# Mutations in an antibody Fv directed at an actinomycete carrier domain

The site on this target, a carrier domain-containing protein from Actinomycetes, posed a problem of mixed chemistry. Leucine, isoleucine and methionine side chains lay beside a serine and several carboxylates on a largely helical surface, so a binder had to cover nonpolar groups without stranding polar ones away from water. Nothing here was measured: the structures were predicted, and every binding outcome was inferred from them.

Target sequence: MTSVEDLCTLISGQITWGRGQSPQQLTPDTMLLEMGLLDSLAIMQIVTALNSQAGIVLPDTEIVAANFRSPAALWKLIESLPAGATQ

Starting Fv: VH: EVQLVQSGAEVKKPGESLKISCKGSGYTFTNYGLGWVRQMPGKGLEWMGIIFPRGSLTRYSPSFQGQVTISADKSITTAYLQWSSLKASDTAMYYCARLSESNPLFFIDLWGQGTLVTVSS VL: DIVMTQTPLSSPVTLGQPASISCRSSQSVPNGFGIYGLSWLQQRPGQPPRLLIYEISNRASGVPDRFSGSGAGTDFTLKISRVEAEDVGVYYCMQSSIISATFGGGTKVEIK

Numbering is sequential along each chain and follows no antibody scheme. Binder residues are marked VH or VL, and unmarked residues belong to the target. Each candidate was made from, and compared with, the best design at that point, called the parent.

(1) VH L57W and VH R59G altered CDR-H2, where the leucine had rested on M44 and T48 and the arginine had touched M44 and formed a salt bridge with D60. The pair was predicted to be a heavy loss for binding and was discarded. No reliable pose emerged, so new contacts could not be assigned. The missing salt bridge, the bulky indole or both may have been responsible.

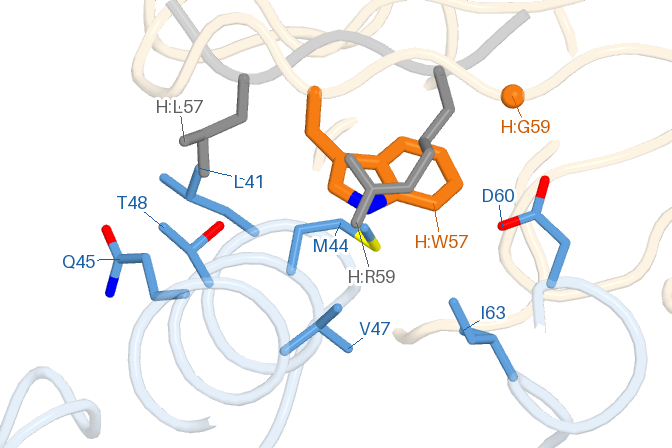
VH L57W and VH R59G near target M44, T48 and D60, with old side chains in gray, new ones in orange and target residues in blue. The close-ups each come from a single predicted structure, whose polar contacts are dashed; the text counts only contacts that most of the models share.

(2) VH L57Y replaced the same leucine, while VH P104V replaced a CDR-H3 proline that lay against D39 and I43 and made a backbone hydrogen bond to S40. In predicted binding, the candidate was greatly improved, and it became the parent. The tyrosine kept M44 and T48 and added L41 and Q45. The valine kept D39 and I43 and reached L33, without the hydrogen bond. Broader surface coverage probably helped, although neither mutation was tested alone.

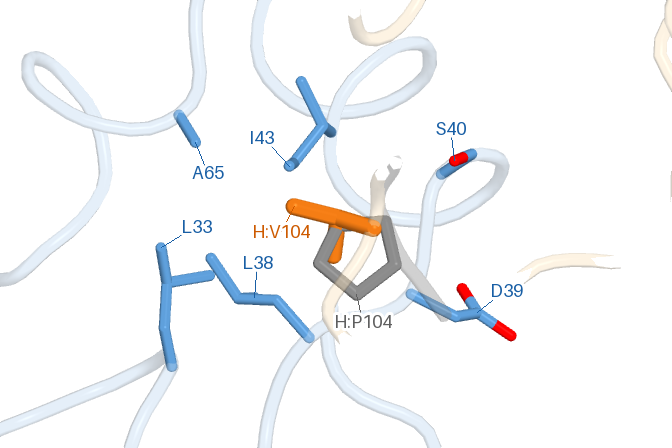
VH P104V beside target L33, D39, S40 and I43.

(3) VL I98K and VL I99R changed neighbouring CDR-L3 isoleucines, the first in contact with S40, I43, I63 and V64, the second with M44, D60 and I63. Against the parent, modelled binding was judged far worse, and both were dropped. The Fv could not be placed with confidence. Burying charges on this mostly nonpolar patch plausibly cost more than nearby D60 could repay.

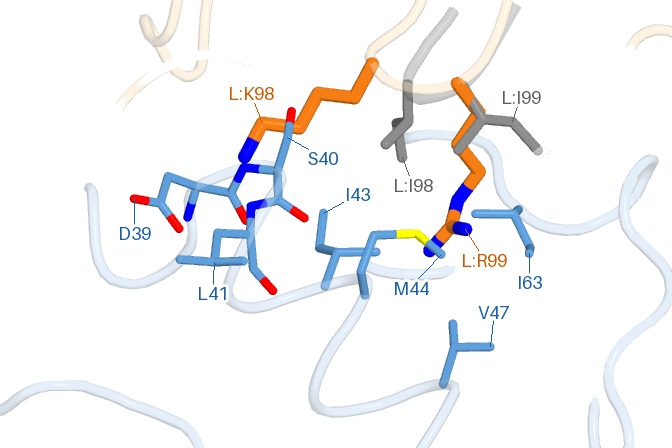
VL I98K and VL I99R, overlaid on the parent's pose, near target I43, M44 and I63.

(4) VL G32I replaced a CDR-L1 glycine that only grazed R69, and VL S97D a CDR-L3 serine with no persistent target contact. For this pair, computed binding was higher, and both were carried forward. The isoleucine settled on L33 and A65, while the aspartate touched V64 and hydrogen-bonded to the A65 backbone. VL I98 also reached A65. These additions apparently outweighed the contacts lost by VL F33 with L33 and R69, and by VH E101 with S40.

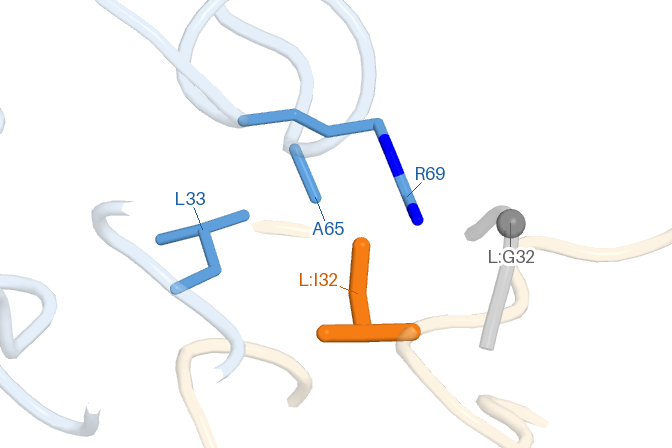
VL G32I near target L33, A65 and R69, with the earlier binder overlaid on the candidate's pose.

(5) VH G33A changed a CDR-H1 glycine that had no lasting target contact, and VL D97G removed the aspartate that engaged V64 and A65. Together they were expected to raise affinity, and this candidate became the parent. Neither new residue touched the target consistently. VH E101 and VL I98 gained packing on S40, and VL F33 on L33, whereas VH V104 lost L33 and VL I98 lost I43 and A65. This exchange did not clearly explain the gain.

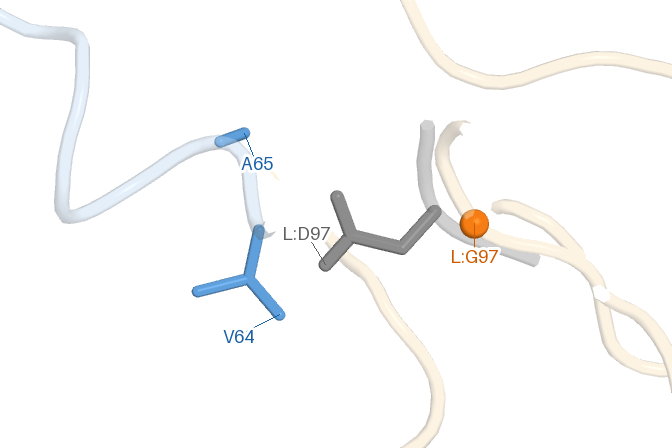
VL D97G beside target V64 and A65.

(6) VH F52Y added a hydroxyl to a CDR-H2 ring lying on S40, L41 and M44, and VH Y57L reverted the tyrosine spanning L41, M44, Q45 and T48. Predicted affinity decreased sharply, and the parent was kept. VH Y52 retained its packing and hydrogen-bonded to S40, as did the VH N103 backbone, but VH E101 lost its hydrogen bonds to that serine. VH L57 fell short of L41. Reduced helix coverage or the rearranged bonding could have accounted for the decline.

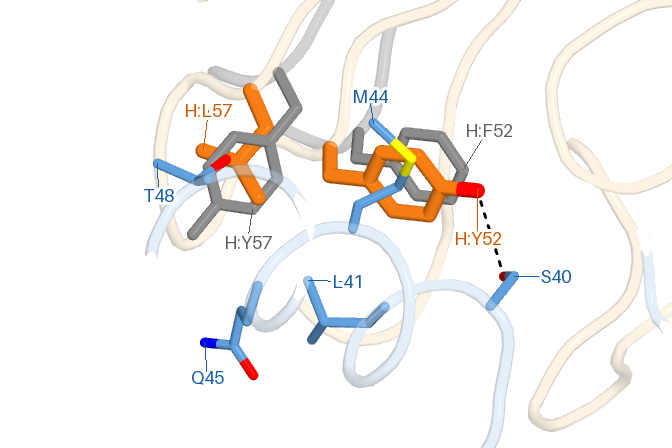
VH F52Y and VH Y57L against target S40, L41, M44, Q45 and T48.

(7) VH E101T and VH V104T altered CDR-H3. The glutamate had hydrogen-bonded to the side chain and backbone of S40, close to the like charge of D39, and the valine had contacted D39, I43 and A65. The pair amounted to a large predicted loss and was rejected. VH T101 merely brushed D39, while VH T104 touched L33 and hydrogen-bonded to the L38 backbone. Relief of charge repulsion seemingly could not offset the lost S40 bonds and valine packing.

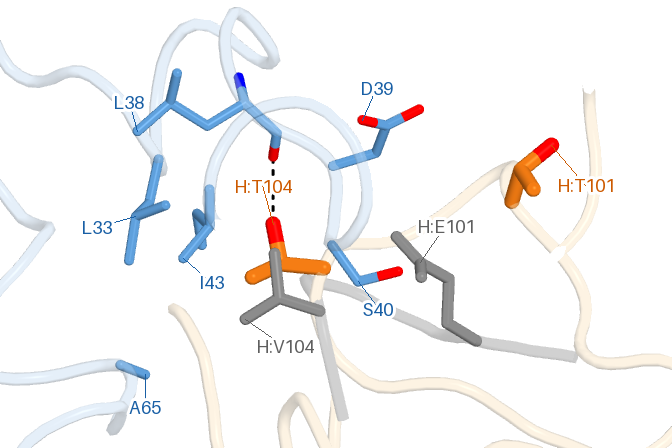
VH E101T and VH V104T among target L33, L38, D39, S40 and I43.

(8) VH V104P returned proline to the position contacting D39, I43 and A65, and VL F33Y modified a CDR-L1 ring resting on L33, E34 and R69. In terms of modelled binding, the candidate was severely impaired and was set aside. The proline made only glancing contacts, and the tyrosine held L33 and E34 but not R69. Looser CDR-H3 packing was a likely contributor, though an effect of the hydroxyl could not be excluded.

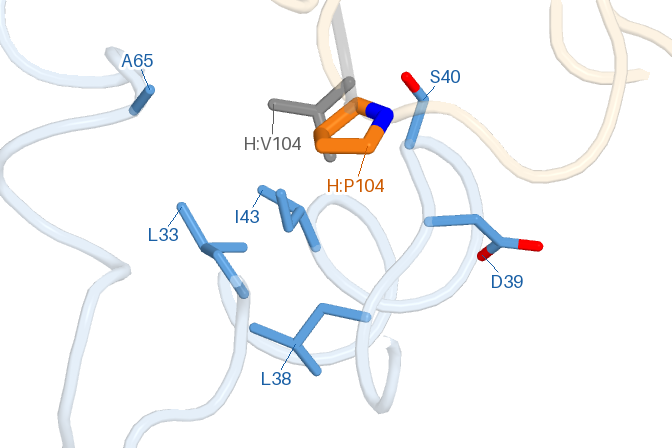
VH V104P near target D39, S40, I43 and A65.

(9) VH Y57N and VL F33L each removed an aromatic ring, the first from L41, M44, Q45 and T48, the second from L33, E34 and R69. Compared with the parent, predicted binding was judged much worse, and neither was retained. The complex was too uncertain for contacts to be read. A short, polar asparagine would probably cover the helix poorly, but this candidate alone could not separate the mutations.

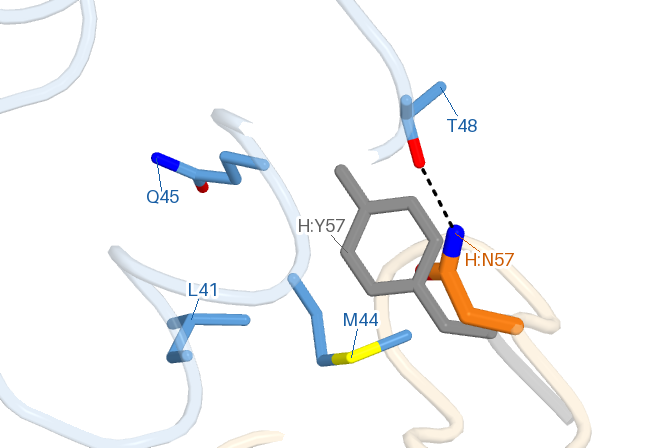
VH Y57N beside target L41, M44, Q45 and T48.

(10) VH R54Y replaced a CDR-H2 arginine leaning on L41, and VH V104L lengthened the side chain against D39, I43 and A65. For this combination, predicted binding was lower, so the parent stood. The tyrosine still met L41. The leucine traded A65 for L33 and made a backbone hydrogen bond to S40, while VL I32 lost R69. The larger side chains may have shifted the fit, but the contacts offered no clear cause.

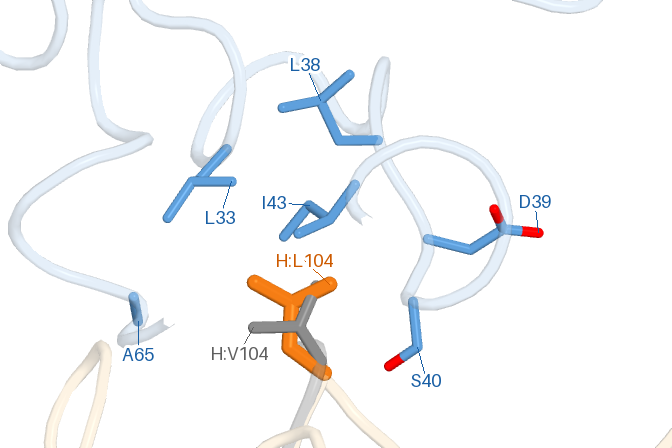
VH V104L among target L33, D39, S40, I43 and A65.

(11) VH F52Y changed the ring on S40, L41 and M44, and VH E101R reversed the charge of the glutamate bonded to S40 near D39. The mutations were expected to lower affinity substantially and were not adopted. The arginine formed a salt bridge with D39, but neither new residue engaged S40. VH R54 and VH Y57 both lost L41, and the latter exchanged Q45 for V47. Charge pairing appeared to be a poor substitute for the parent's hold around S40 and L41.

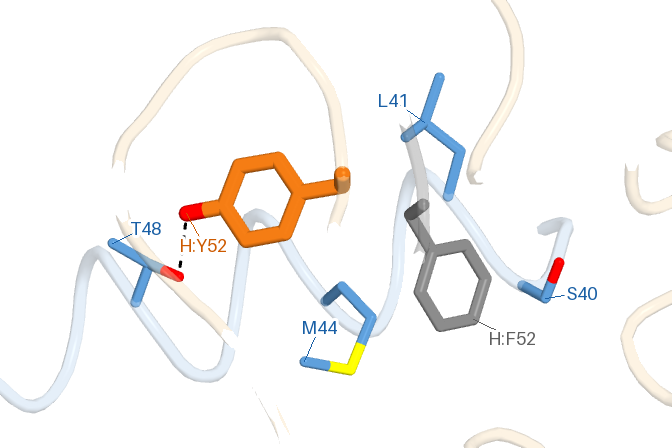
VH F52Y against target S40, L41 and M44.

(12) VH F52P removed that same ring, and VH R59H replaced the arginine that touched M44 and paired with D60. Computed affinity decreased steeply, leaving the parent in place. The proline reached only M44, and the histidine packed against D60 with a hydrogen bond in place of the salt bridge. VH R54 and VH Y57 again lost L41. Uncovering that leucine and giving up the ion pair may both have been costly.

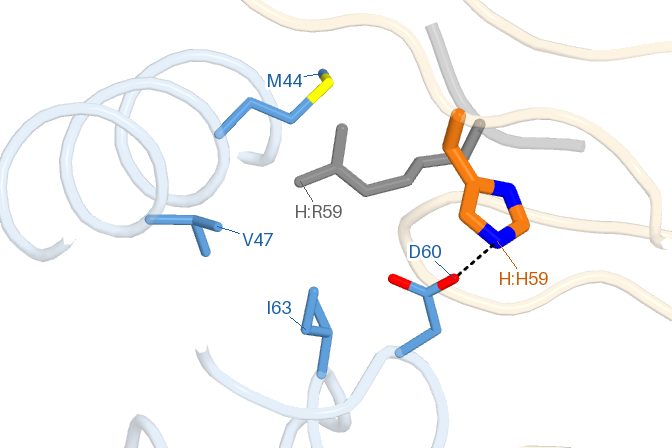
VH R59H near target M44, V47, D60 and I63.

(13) VH R54G removed the side chain touching L41, and VL F33L replaced the ring on L33, E34 and R69. The pair was about neutral for predicted binding, and the parent was retained. The glycine scarcely reached L41, while the leucine kept L33 and E34 without R69. Both original side chains thus seemed replaceable, pointing to VH Y57N as the main liability in candidate 9.

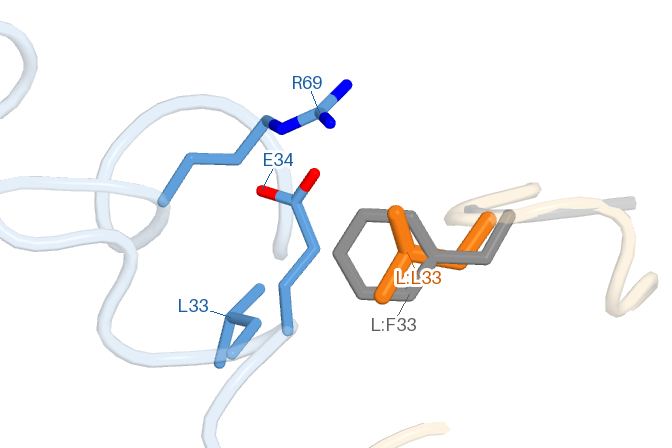
VL F33L beside target L33, E34 and R69.

(14) VH Y57L and VH V104P restored the starting residues in place of the tyrosine on L41, M44, Q45 and T48 and the valine on D39, I43 and A65. Modelled binding was strongly impaired, and the reversions were discarded. The leucine only skimmed M44 and T48, the proline lay on L33, and VH E101 lost its hydrogen bonds to S40, although the VH N103 backbone gained one. Mirroring candidate 2, this suggested that the pair's packing still mattered after the intervening mutations.

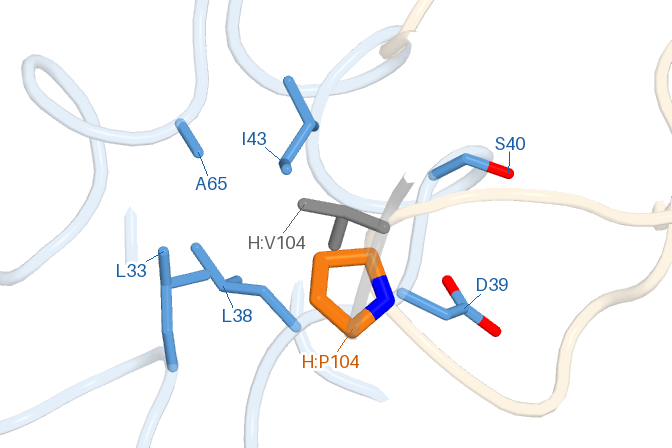
VH V104P among target L33, D39, S40 and I43.

(15) VH V104E put a carboxylate where valine had met D39, I43 and A65, and VL F33I replaced the ring on L33, E34 and R69. Relative to the parent, computed binding was judged far worse, and the candidate was dropped. The glutamate touched only L33, and the isoleucine made no sustained contact. An additional acid near D39 was probably unfavourable, and the lost CDR-L1 packing may have compounded it.

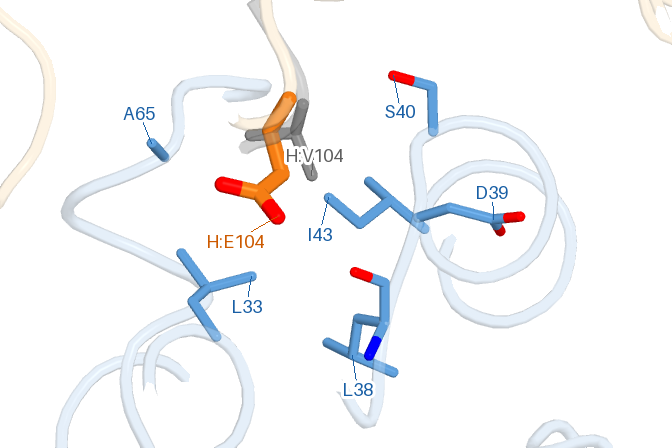
VH V104E near target L33, D39, I43 and A65.

(16) VH N103Y replaced a CDR-H3 asparagine that grazed L33, and VH V104R the adjacent valine on D39, I43 and A65. For these mutations, predicted binding was much lower, and neither was kept. The tyrosine lightly touched L33, E34 and A65. The arginine lay along L38, D39 and I43 and hydrogen-bonded to the L38 backbone, but formed no salt bridge. The added bulk and unpaired charge may have suited this space poorly.

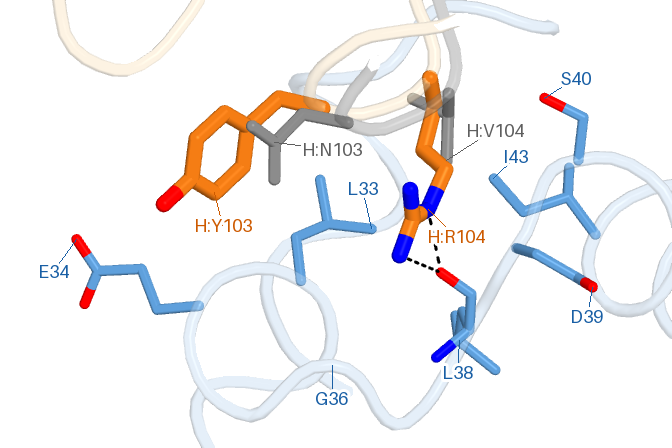
VH N103Y and VH V104R among target L33, E34, L38, D39 and I43.

(17) VH Y57E replaced the tyrosine across L41, M44, Q45 and T48, and VL I99R the isoleucine against M44, D60 and I63. The pair was expected to lower affinity greatly, and the parent remained. No dependable binding geometry was obtained. Both positions had bordered M44, so the likely penalty was the exchange of nonpolar packing for charges that prefer water.

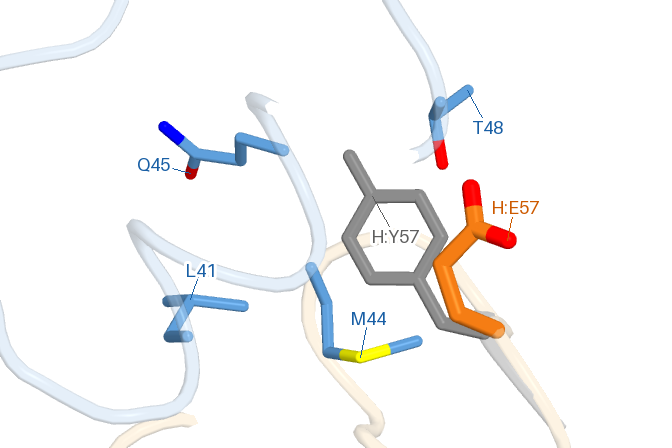
VH Y57E, overlaid on the parent's pose, beside target L41, M44, Q45 and T48.

The best design overall was candidate 5, which was predicted to bind far better than the starting Fv. It carried VH G33A, VH L57Y, VH P104V, VL G32I and VL S97G, the last reached by way of aspartate, and its interface was modelled with confidence.

Final Fv: VH: EVQLVQSGAEVKKPGESLKISCKGSGYTFTNYALGWVRQMPGKGLEWMGIIFPRGSYTRYSPSFQGQVTISADKSITTAYLQWSSLKASDTAMYYCARLSESNVLFFIDLWGQGTLVTVSS VL: DIVMTQTPLSSPVTLGQPASISCRSSQSVPNIFGIYGLSWLQQRPGQPPRLLIYEISNRASGVPDRFSGSGAGTDFTLKISRVEAEDVGVYYCMQSGIISATFGGGTKVEIK

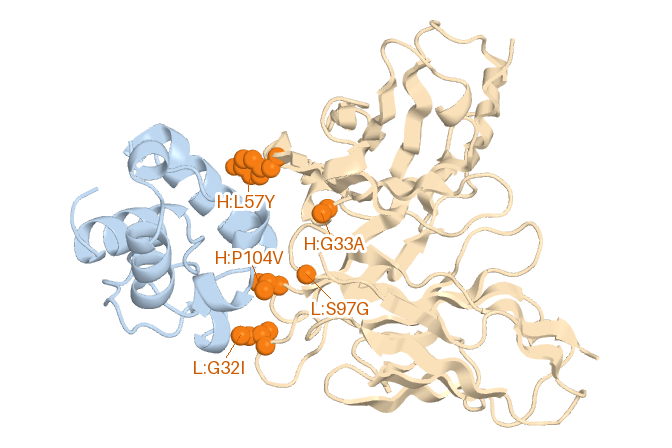
The final complex, with the target in pale blue, the binder in pale orange and side chains that differ from the start as orange spheres.

Because mutations came in pairs, preferences at single positions remained inferences. Along the helix from S40 to T48, the predictions favoured aromatic cover from VH F52 and VH Y57, with VH R59 pairing with D60. They favoured VH E101 as a hydrogen-bond acceptor for S40 despite neighbouring D39, and a compact nonpolar valine at VH 104. Aliphatic VL I98 and VL I99 suited the patch around M44, I63 and V64, as VL I32 did L33 and A65. VH R54 and VL F33 were more permissive, together accepting glycine and leucine, respectively.

The predictions disfavoured charge at VH 57, VH 104, VL 98 and VL 99, smaller side chains at VH 57, proline or threonine at VH 104, and tyrosine or proline at VH 52. Overall, they favoured close nonpolar packing with the bonds to S40 preserved over new hydrogen bonds or salt bridges gained at the expense of either.